# Fitting an antibody Fv to a ChrB domain protein

The starting design is an antibody Fv with a heavy chain (HC) and a light chain (LC): VH: QVQLQQSRAELARPGASVKMSCKASGYKRKNIIMQWVKQRPGQALEWIGYIQPGKGETKNNQKFKDKATLTADKSSSTAYMQLSSLTSDDSAVYYCARGLYSASYWGQGTTLTVSS VL: DIVLTQSPAILSVTPGDSVSLSCRASQSIMPLLHWYQQRSHESPRLLITYAALLRSGIPSRFSGNGSGTDFTLNINSVETEDFGMYFCQQVKDEPLTFGGGTKLEIK

Its target is a ChrB C-terminal domain-containing protein from Actinomycetes: MRWATRAGVHIDRAACAWLIRRFLDPDAEFVFVSDAAEVPADSTPFDMRGVELGHHGGDCSFETILRRHELTDPVLWRIAEIVHEADLDDERFDAPEAPGLDVVLRGLSMTGDDEHTLTISGPVFDGLYEFHRRRLLLGREPA

Predicted structure:
Amino acid sequence: MRWATRAGVHIDRAACAWLIRRFLDPDAEFVFVSDAAEVPADSTPFDMRGVELGHHGGDCSFETILRRHELTDPVLWRIAEIVHEADLDDERFDAPEAPGLDVVLRGLSMTGDDEHTLTISGPVFDGLYEFHRRRLLLGREPA
Amino acid sequence: QVQLQQSRAELARPGASVKMSCKASGYKRKNIIMQWVKQRPGQALEWIGYIQPGKGETKNNQKFKDKATLTADKSSSTAYMQLSSLTSDDSAVYYCARGLYSASYWGQGTTLTVSS
Amino acid sequence: DIVLTQSPAILSVTPGDSVSLSCRASQSIMPLLHWYQQRSHESPRLLITYAALLRSGIPSRFSGNGSGTDFTLNINSVETEDFGMYFCQQVKDEPLTFGGGTKLEIK
Repeated sequence: MRWATRAGVHIDRAACAWLIRRFLDPDAEFVFVSDAAEVPADSTPFDMRGVELGHHGGDCSFETILRRHELTDPVLWRIAEIVHEADLDDERFDAPEAPGLDVVLRGLSMTGDDEHTLTISGPVFDGLYEFHRRRLLLGREPA
Repeated sequence: QVQLQQSRAELARPGASVKMSCKASGYKRKNIIMQWVKQRPGQALEWIGYIQPGKGETKNNQKFKDKATLTADKSSSTAYMQLSSLTSDDSAVYYCARGLYSASYWGQGTTLTVSS
Repeated sequence: DIVLTQSPAILSVTPGDSVSLSCRASQSIMPLLHWYQQRSHESPRLLITYAALLRSGIPSRFSGNGSGTDFTLNINSVETEDFGMYFCQQVKDEPLTFGGGTKLEIK
């Protein structure tokens, strides 16, 4: 399935692409557009102004996708706190990973195009997920 | 280190108003999302609402719409709650807590006693 | 408003016992449930978020599970410092309501 988002990938957009590919659509293809008018008719839009899977009511796009698709994985909700803290200037969550992750992803977006950023950030979010998955299963910090 | 310091205990008469404060310190940013919770003696916690100072937005539990007014001073990192038209039912401990949805930091509480 | 019903209202135990506290929601709240502890004369303390994620600094004898409408807080081998009130809170829809609480007390 094709998914469309605004060009200029940042942490919320990169996290959403990871979430879509890993949990919603393993065959996801991403297209990058400059605005909503350029969204292809066969594409599901996300993380851009005015779309269903975007920022709503103080939620980042990652949180909106979790709510709309009723995803119940607690690790995804922990990642949502991290993505929210990195993306939004409201300091709602205590997420010590967020500033470092944000700087890394912003730097990646400066060294390559959007597809490059998604290619590198995918494994980064895989690692973040695995760390917190093991934390949940063990009830303590993984080794 | 993050701390929330609430104003001292209040004693008020029925029909009066009080304004209590919650000051955040040790915080790296000036914007503080602050929520407020009521607890009558021996009873459960009751959600009042929150204020998001950077956006100037407030959300109140409908039950408290005409009772509680939430404001904030961004420059001093202080949130305020004004309770109006006080009755004995307003006698409670009032907590502020930092954050929305997951309140990791709580103030020490402000006790309000409303009596004739 | 989403109603949270906690049971039992009072749970009397001896230190070393393992216990489970129940929170039931009037409608599905996904995993959007938090657990708080409140000792006598103290502010609430966040223990668990999203039904299952233990907060930093909380002892590993605490755990949580559930999704949808039925949620459980577990305490393995209760210690004397664990006595007090326990509240669940839903964070799916405003108002962000709390349960009525379970008092954990020494037998």

All structures and binding effects here are computed, not measured. Numbering is sequential along each chain, and residues without an HC or LC label belong to the target.

The HC sits over the target loop from Asp89 to Phe93. HC Arg29 and HC Arg98 form salt bridges there, HC Ile33 and HC Leu100 lie against Arg92, and HC Tyr101 meets Phe93. The LC covers a helix bearing Pro74, Trp77 and Glu81. Each variant is built on the template, the best design so far.

## 1. LC Tyr50Arg + LC Lys92Gln

Computed binding goes down sharply. In the template, LC Tyr50 rests against Pro74, Trp77 and Glu81 and hydrogen-bonds to Glu81, while LC Lys92 only grazes Arg67. The variant cannot be placed reliably, so its contacts are unknown. Losing the tyrosine is the likelier cause, though neither substitution is isolated.

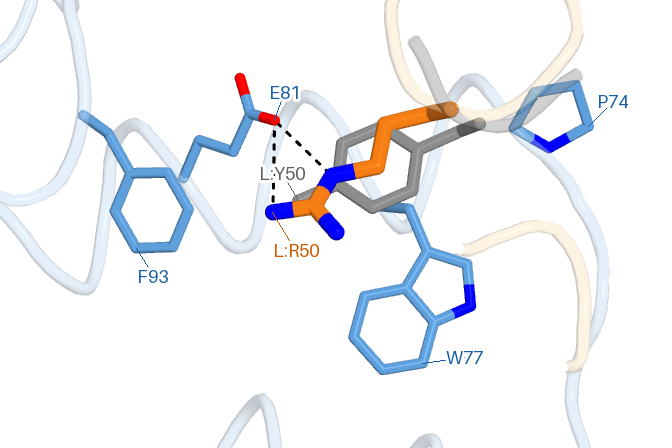
LC Tyr50Arg near Pro74, Trp77 and Glu81, with the old side chain gray, the new one orange and target residues blue. In every panel, a dashed line is a polar contact in that particular model; a bond that most other predictions lack is treated as absent in the text.

## 2. HC Lys28Tyr + HC Arg29Lys

Predicted binding is essentially unchanged, and the template stays. HC position 28 makes no lasting contact with either side chain. HC Lys29 still touches Glu91 but lacks the arginine's salt bridges to Asp89 and Glu91. New contacts may compensate: HC Asn31 meets Asp90, and HC Leu100 forms a backbone hydrogen bond with Arg92.

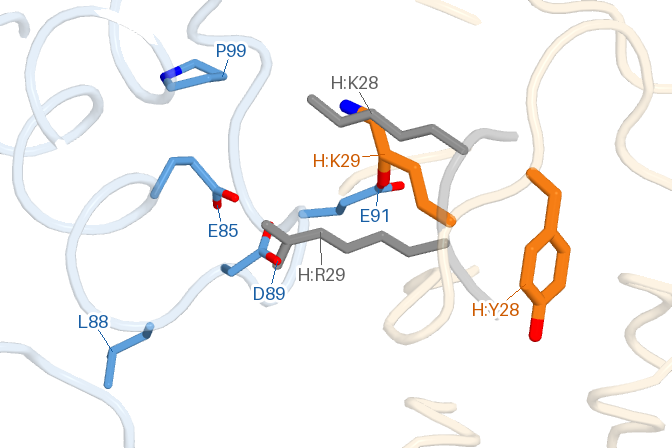
HC Lys28Tyr + HC Arg29Lys, shown with Glu85, Asp89 and Glu91.

## 3. HC Lys28Tyr + LC Leu53Asp

This variant comes out behind in the prediction. HC position 28 again stays clear of the target. LC Leu53 lies against Pro74, Arg78 and Leu136, whereas the aspartate forms salt bridges with Arg78 and Arg135. Ion pairs compete with water, and these probably fail to repay the lost nonpolar contact.

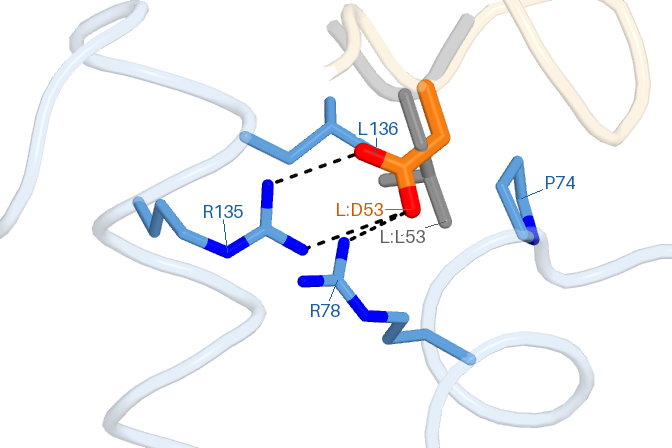
LC Leu53Asp among Pro74, Arg78, Arg135 and Leu136.

## 4. HC Gly54Lys + HC Leu100Tyr

The pair brings a predicted gain and enters the template. Where the glycine has no stable contact, HC Lys54 reaches Asp89 with a salt bridge. HC Tyr100 keeps the leucine's contact with Arg92 and adds a hydrogen bond between their backbones. A positive charge suits this largely acidic loop, but either substitution could be responsible.

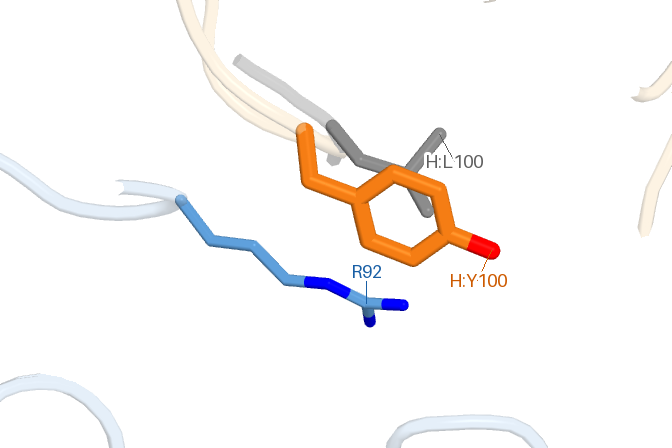
HC Leu100Tyr beside Arg92.

## 5. LC Met30Ile

Computed binding goes up, and the substitution is kept. The methionine touches Arg67, Glu70 and Trp77, and the isoleucine exchanges Arg67 for Thr72. Farther away, HC Ile32 meets Glu91, HC Ile33 forms a backbone hydrogen bond with it, and HC Ser102 hydrogen-bonds to Glu81. The shorter, branched side chain may let the whole Fv settle better.

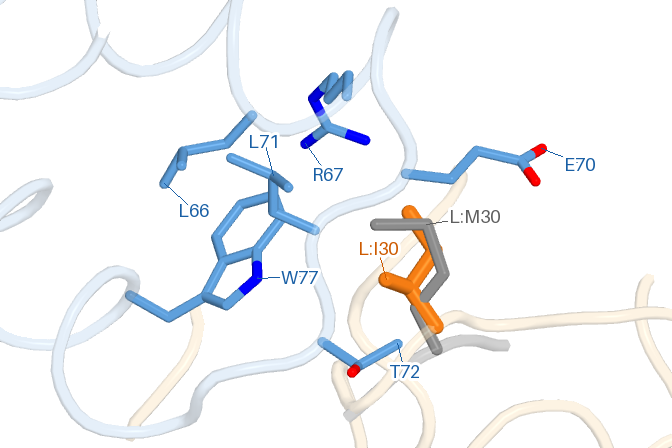
LC Met30Ile with Arg67, Glu70, Thr72 and Trp77.

## 6. HC Arg29Asp + HC Asn31Gly + LC Lys92Ile

The result is a large predicted loss. HC Arg29, which in this template pairs with Glu85, gives way to an aspartate with no lasting contact. HC position 31 still skims Glu91, and LC position 92 keeps its backbone hydrogen bond to Arg67, but LC Ala52 leaves Pro74. Reversing a charge near an acidic surface is a plausible cause, and glycine may also loosen the loop.

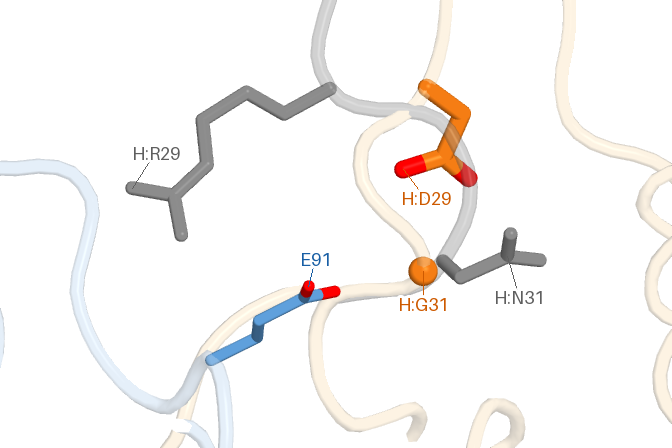
HC Arg29Asp + HC Asn31Gly near Glu91, with the old binder overlaid on the new pose.

## 7. HC Ile32Arg + HC Ile33Pro

Predicted binding is improved, and both substitutions carry forward. HC Ile32 simply leans on Glu91, whereas the arginine forms salt bridges with Glu85 and Asp94 and hydrogen-bonds to the backbone of Glu91 and Phe93. HC Pro33 stays against Arg92 but, having no amide hydrogen, lacks the backbone bond to Glu91. HC Ser102 also loses its bond to Glu81. The arginine's network probably outweighs these losses, though proline may help by stiffening the loop.

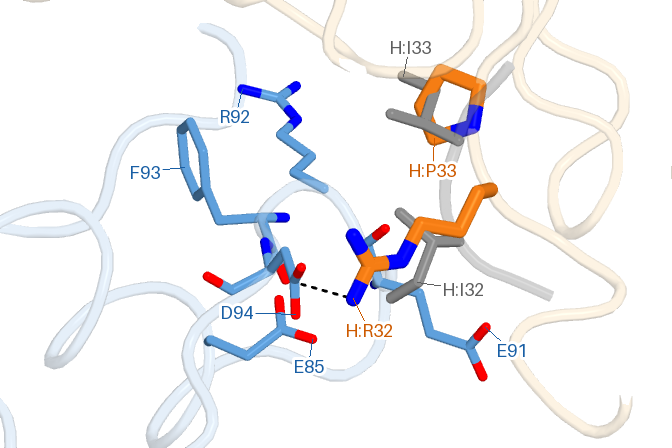
HC Ile32Arg + HC Ile33Pro with Glu85 and the stretch from Glu91 to Asp94.

## 8. HC Tyr100Phe

Computed binding holds about level, so the template keeps its tyrosine. Both rings rest on Arg92. The phenylalanine also reaches Phe93, while HC Arg32 loses some close contact with Asp94. The hydroxyl appears to matter little here.

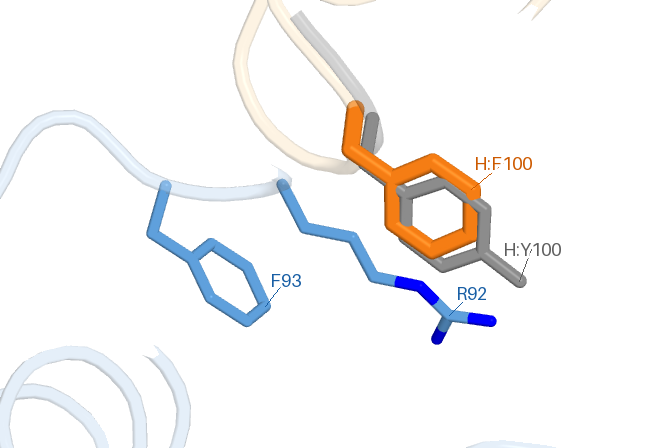
HC Tyr100Phe beside Arg92 and Phe93.

## 9. HC Tyr100Arg + LC Leu53Val

This variant falls far behind in the prediction. HC Arg100 still lies against Arg92, but now brings like charges together. LC Val53 keeps Pro74 and loses the leucine's reach to Arg78 and Leu136. Repulsion and lost packing could both contribute, despite extra contacts between HC Arg32 and the target loop.

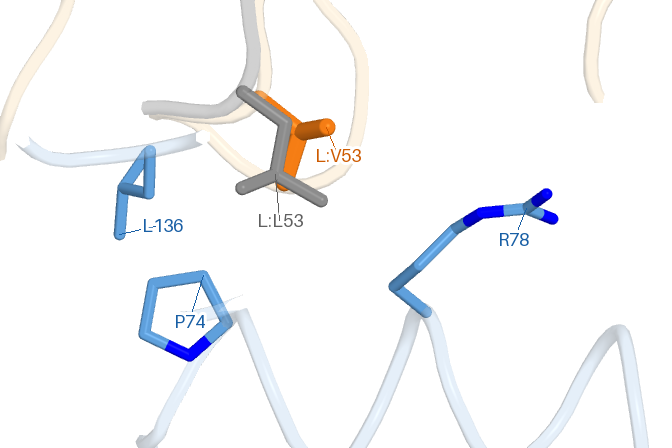
LC Leu53Val with Pro74, Arg78 and Leu136.

## 10. LC Ala52Asn

Predicted binding is greatly reduced. Alanine and asparagine both touch Pro74, and the only contact lost is between LC Leu54 and Gly139. That hardly explains so large an effect. One possibility is that a polar amide sheds water beside the nonpolar proline without finding a hydrogen-bond partner.

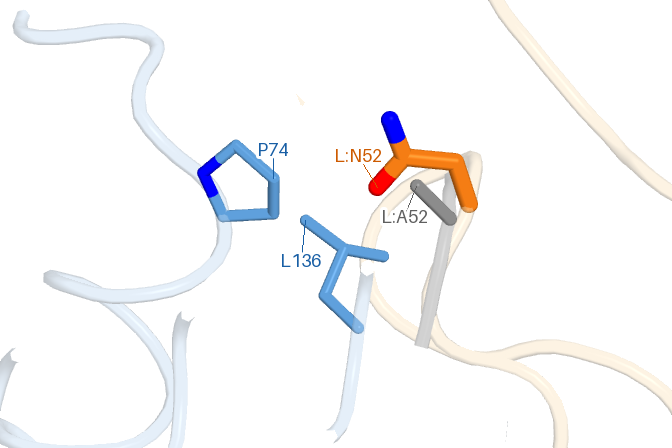
LC Ala52Asn near Pro74 and Leu136.

## 11. LC Tyr50Leu + LC Ala52Asp

Computed binding drops steeply. No dependable placement emerges, so only the old contacts can be read. Leucine cannot reproduce the aromatic face of LC Tyr50 or its hydrogen bond to Glu81, and aspartate would put a charge where LC Ala52 meets Pro74. Either could disrupt this patch.

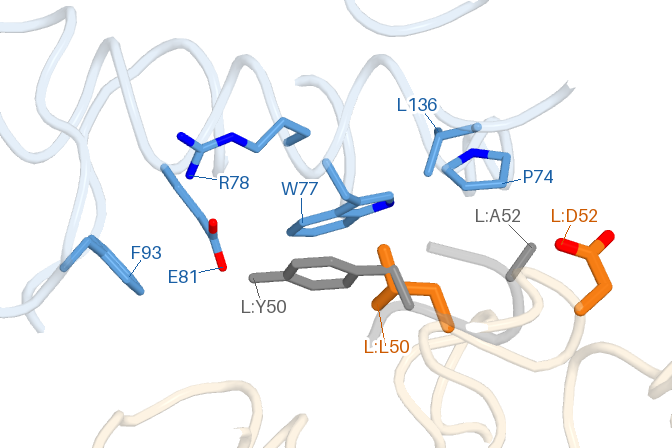
LC Tyr50Leu + LC Ala52Asp with Pro74, Trp77, Arg78 and Glu81.

## 12. HC Asn31Ser + HC Tyr101Arg + LC Leu96Arg

This variant comes out ahead in the prediction and becomes the template. HC Arg101 keeps the tyrosine's contact with Phe93 and trades a hydrogen bond to Arg67 for salt bridges with Asp59 and Glu63, although the positive Arg67 remains close. HC position 31 stays marginal, and LC position 96 has no persistent contact before or after.

Elsewhere, HC Glu57 pairs with Arg92 and HC Arg98 with Asp94, while LC Ile30 leaves Trp77. The new salt bridges plausibly explain the gain, but no single substitution can be credited.

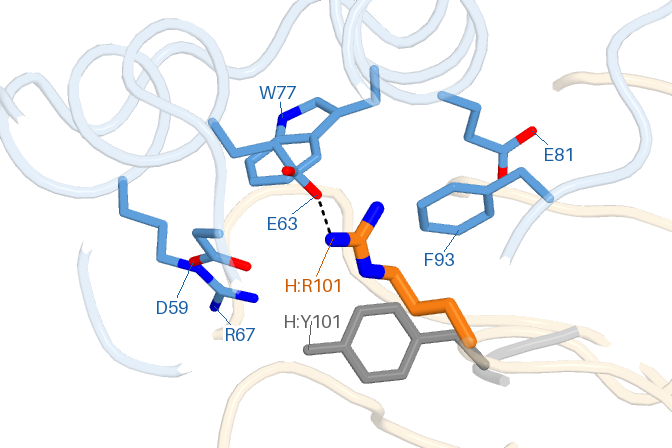
HC Tyr101Arg with Asp59, Glu63, Arg67 and Phe93.

## 13. LC Tyr50Met

A predicted loss follows. Methionine preserves the contacts with Pro74 and Trp77 but neither touches nor hydrogen-bonds to Glu81. HC Arg101 also loses Asp59, while HC Arg29 gains a salt bridge with Glu85. This lone substitution suggests that nonpolar bulk does only part of the tyrosine's job.

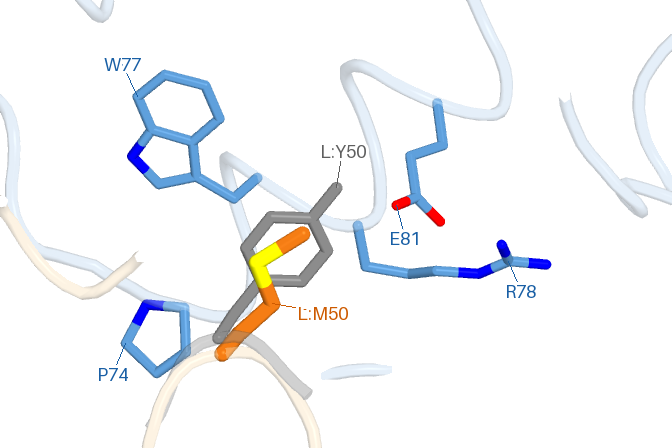
LC Tyr50Met beside Pro74, Trp77 and Glu81.

## 14. LC Ala52Met + LC Leu53Ile + LC Lys92Tyr

Predicted binding stays about the same, and the template is retained. LC Met52 keeps Pro74 and adds Leu136, and LC Ile53 touches both, as the leucine does. LC Tyr92 preserves the backbone hydrogen bond to Arg67, and LC Ile30 regains Trp77. Since methionine is tolerated here, the trouble with asparagine at LC position 52 is more likely polarity than size.

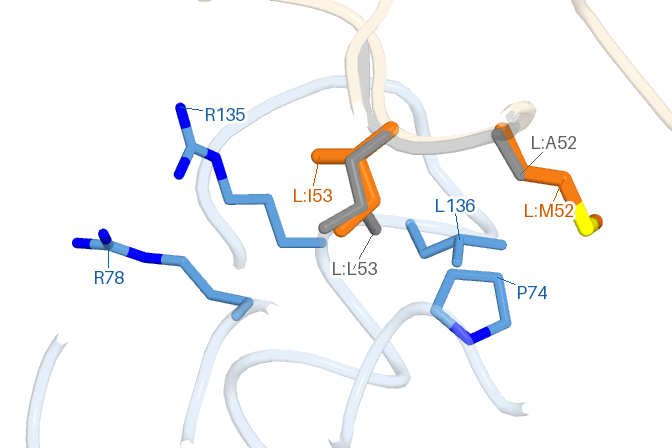
LC Ala52Met + LC Leu53Ile near Pro74, Arg78 and Leu136.

## What this target wants from a binder

The best design overall is variant 12: VH: QVQLQQSRAELARPGASVKMSCKASGYKRKSRPMQWVKQRPGQALEWIGYIQPKKGETKNNQKFKDKATLTADKSSSTAYMQLSSLTSDDSAVYYCARGYRSASYWGQGTTLTVSS VL: DIVLTQSPAILSVTPGDSVSLSCRASQSIIPLLHWYQQRSHESPRLLITYAALLRSGIPSRFSGNGSGTDFTLNINSVETEDFGMYFCQQVKDEPRTFGGGTKLEIK

It carries HC Asn31Ser + HC Ile32Arg + HC Ile33Pro + HC Gly54Lys + HC Leu100Tyr + HC Tyr101Arg + LC Met30Ile + LC Leu96Arg. Its predicted binding is far better than the starting design's, and its interface is modelled with confidence.

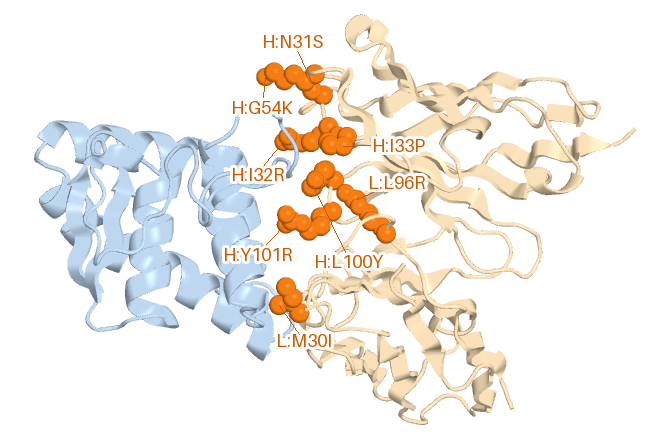
The final complex, with the target pale blue, the binder pale orange and side chains that differ from the start as orange spheres.

On the HC, the predictions favor positive side chains facing the target's acids: HC Arg32 at Glu85 and Asp94, HC Lys54 now at Glu91, HC Arg98 at Asp94, and HC Arg101 at Asp59 and Glu63. Around the positive Arg92, they favor an aromatic ring at HC position 100, with HC Pro33 and HC Glu57 alongside.

On the LC, they favor mostly nonpolar contact: isoleucine at LC position 30, and hydrophobic side chains at LC positions 52 and 53 that cover Pro74 and Leu136. Tyrosine is preferred at LC position 50, where it both lies against Trp77 and hydrogen-bonds to Glu81.

The predictions argue against replacing LC Tyr50 or making LC position 52 polar. Less certainly, because these substitutions come with others, they disfavor aspartate or valine at LC position 53, aspartate at HC position 29 and arginine at HC position 100. Added charge appears to pay when it finds an opposite charge without sacrificing nonpolar packing.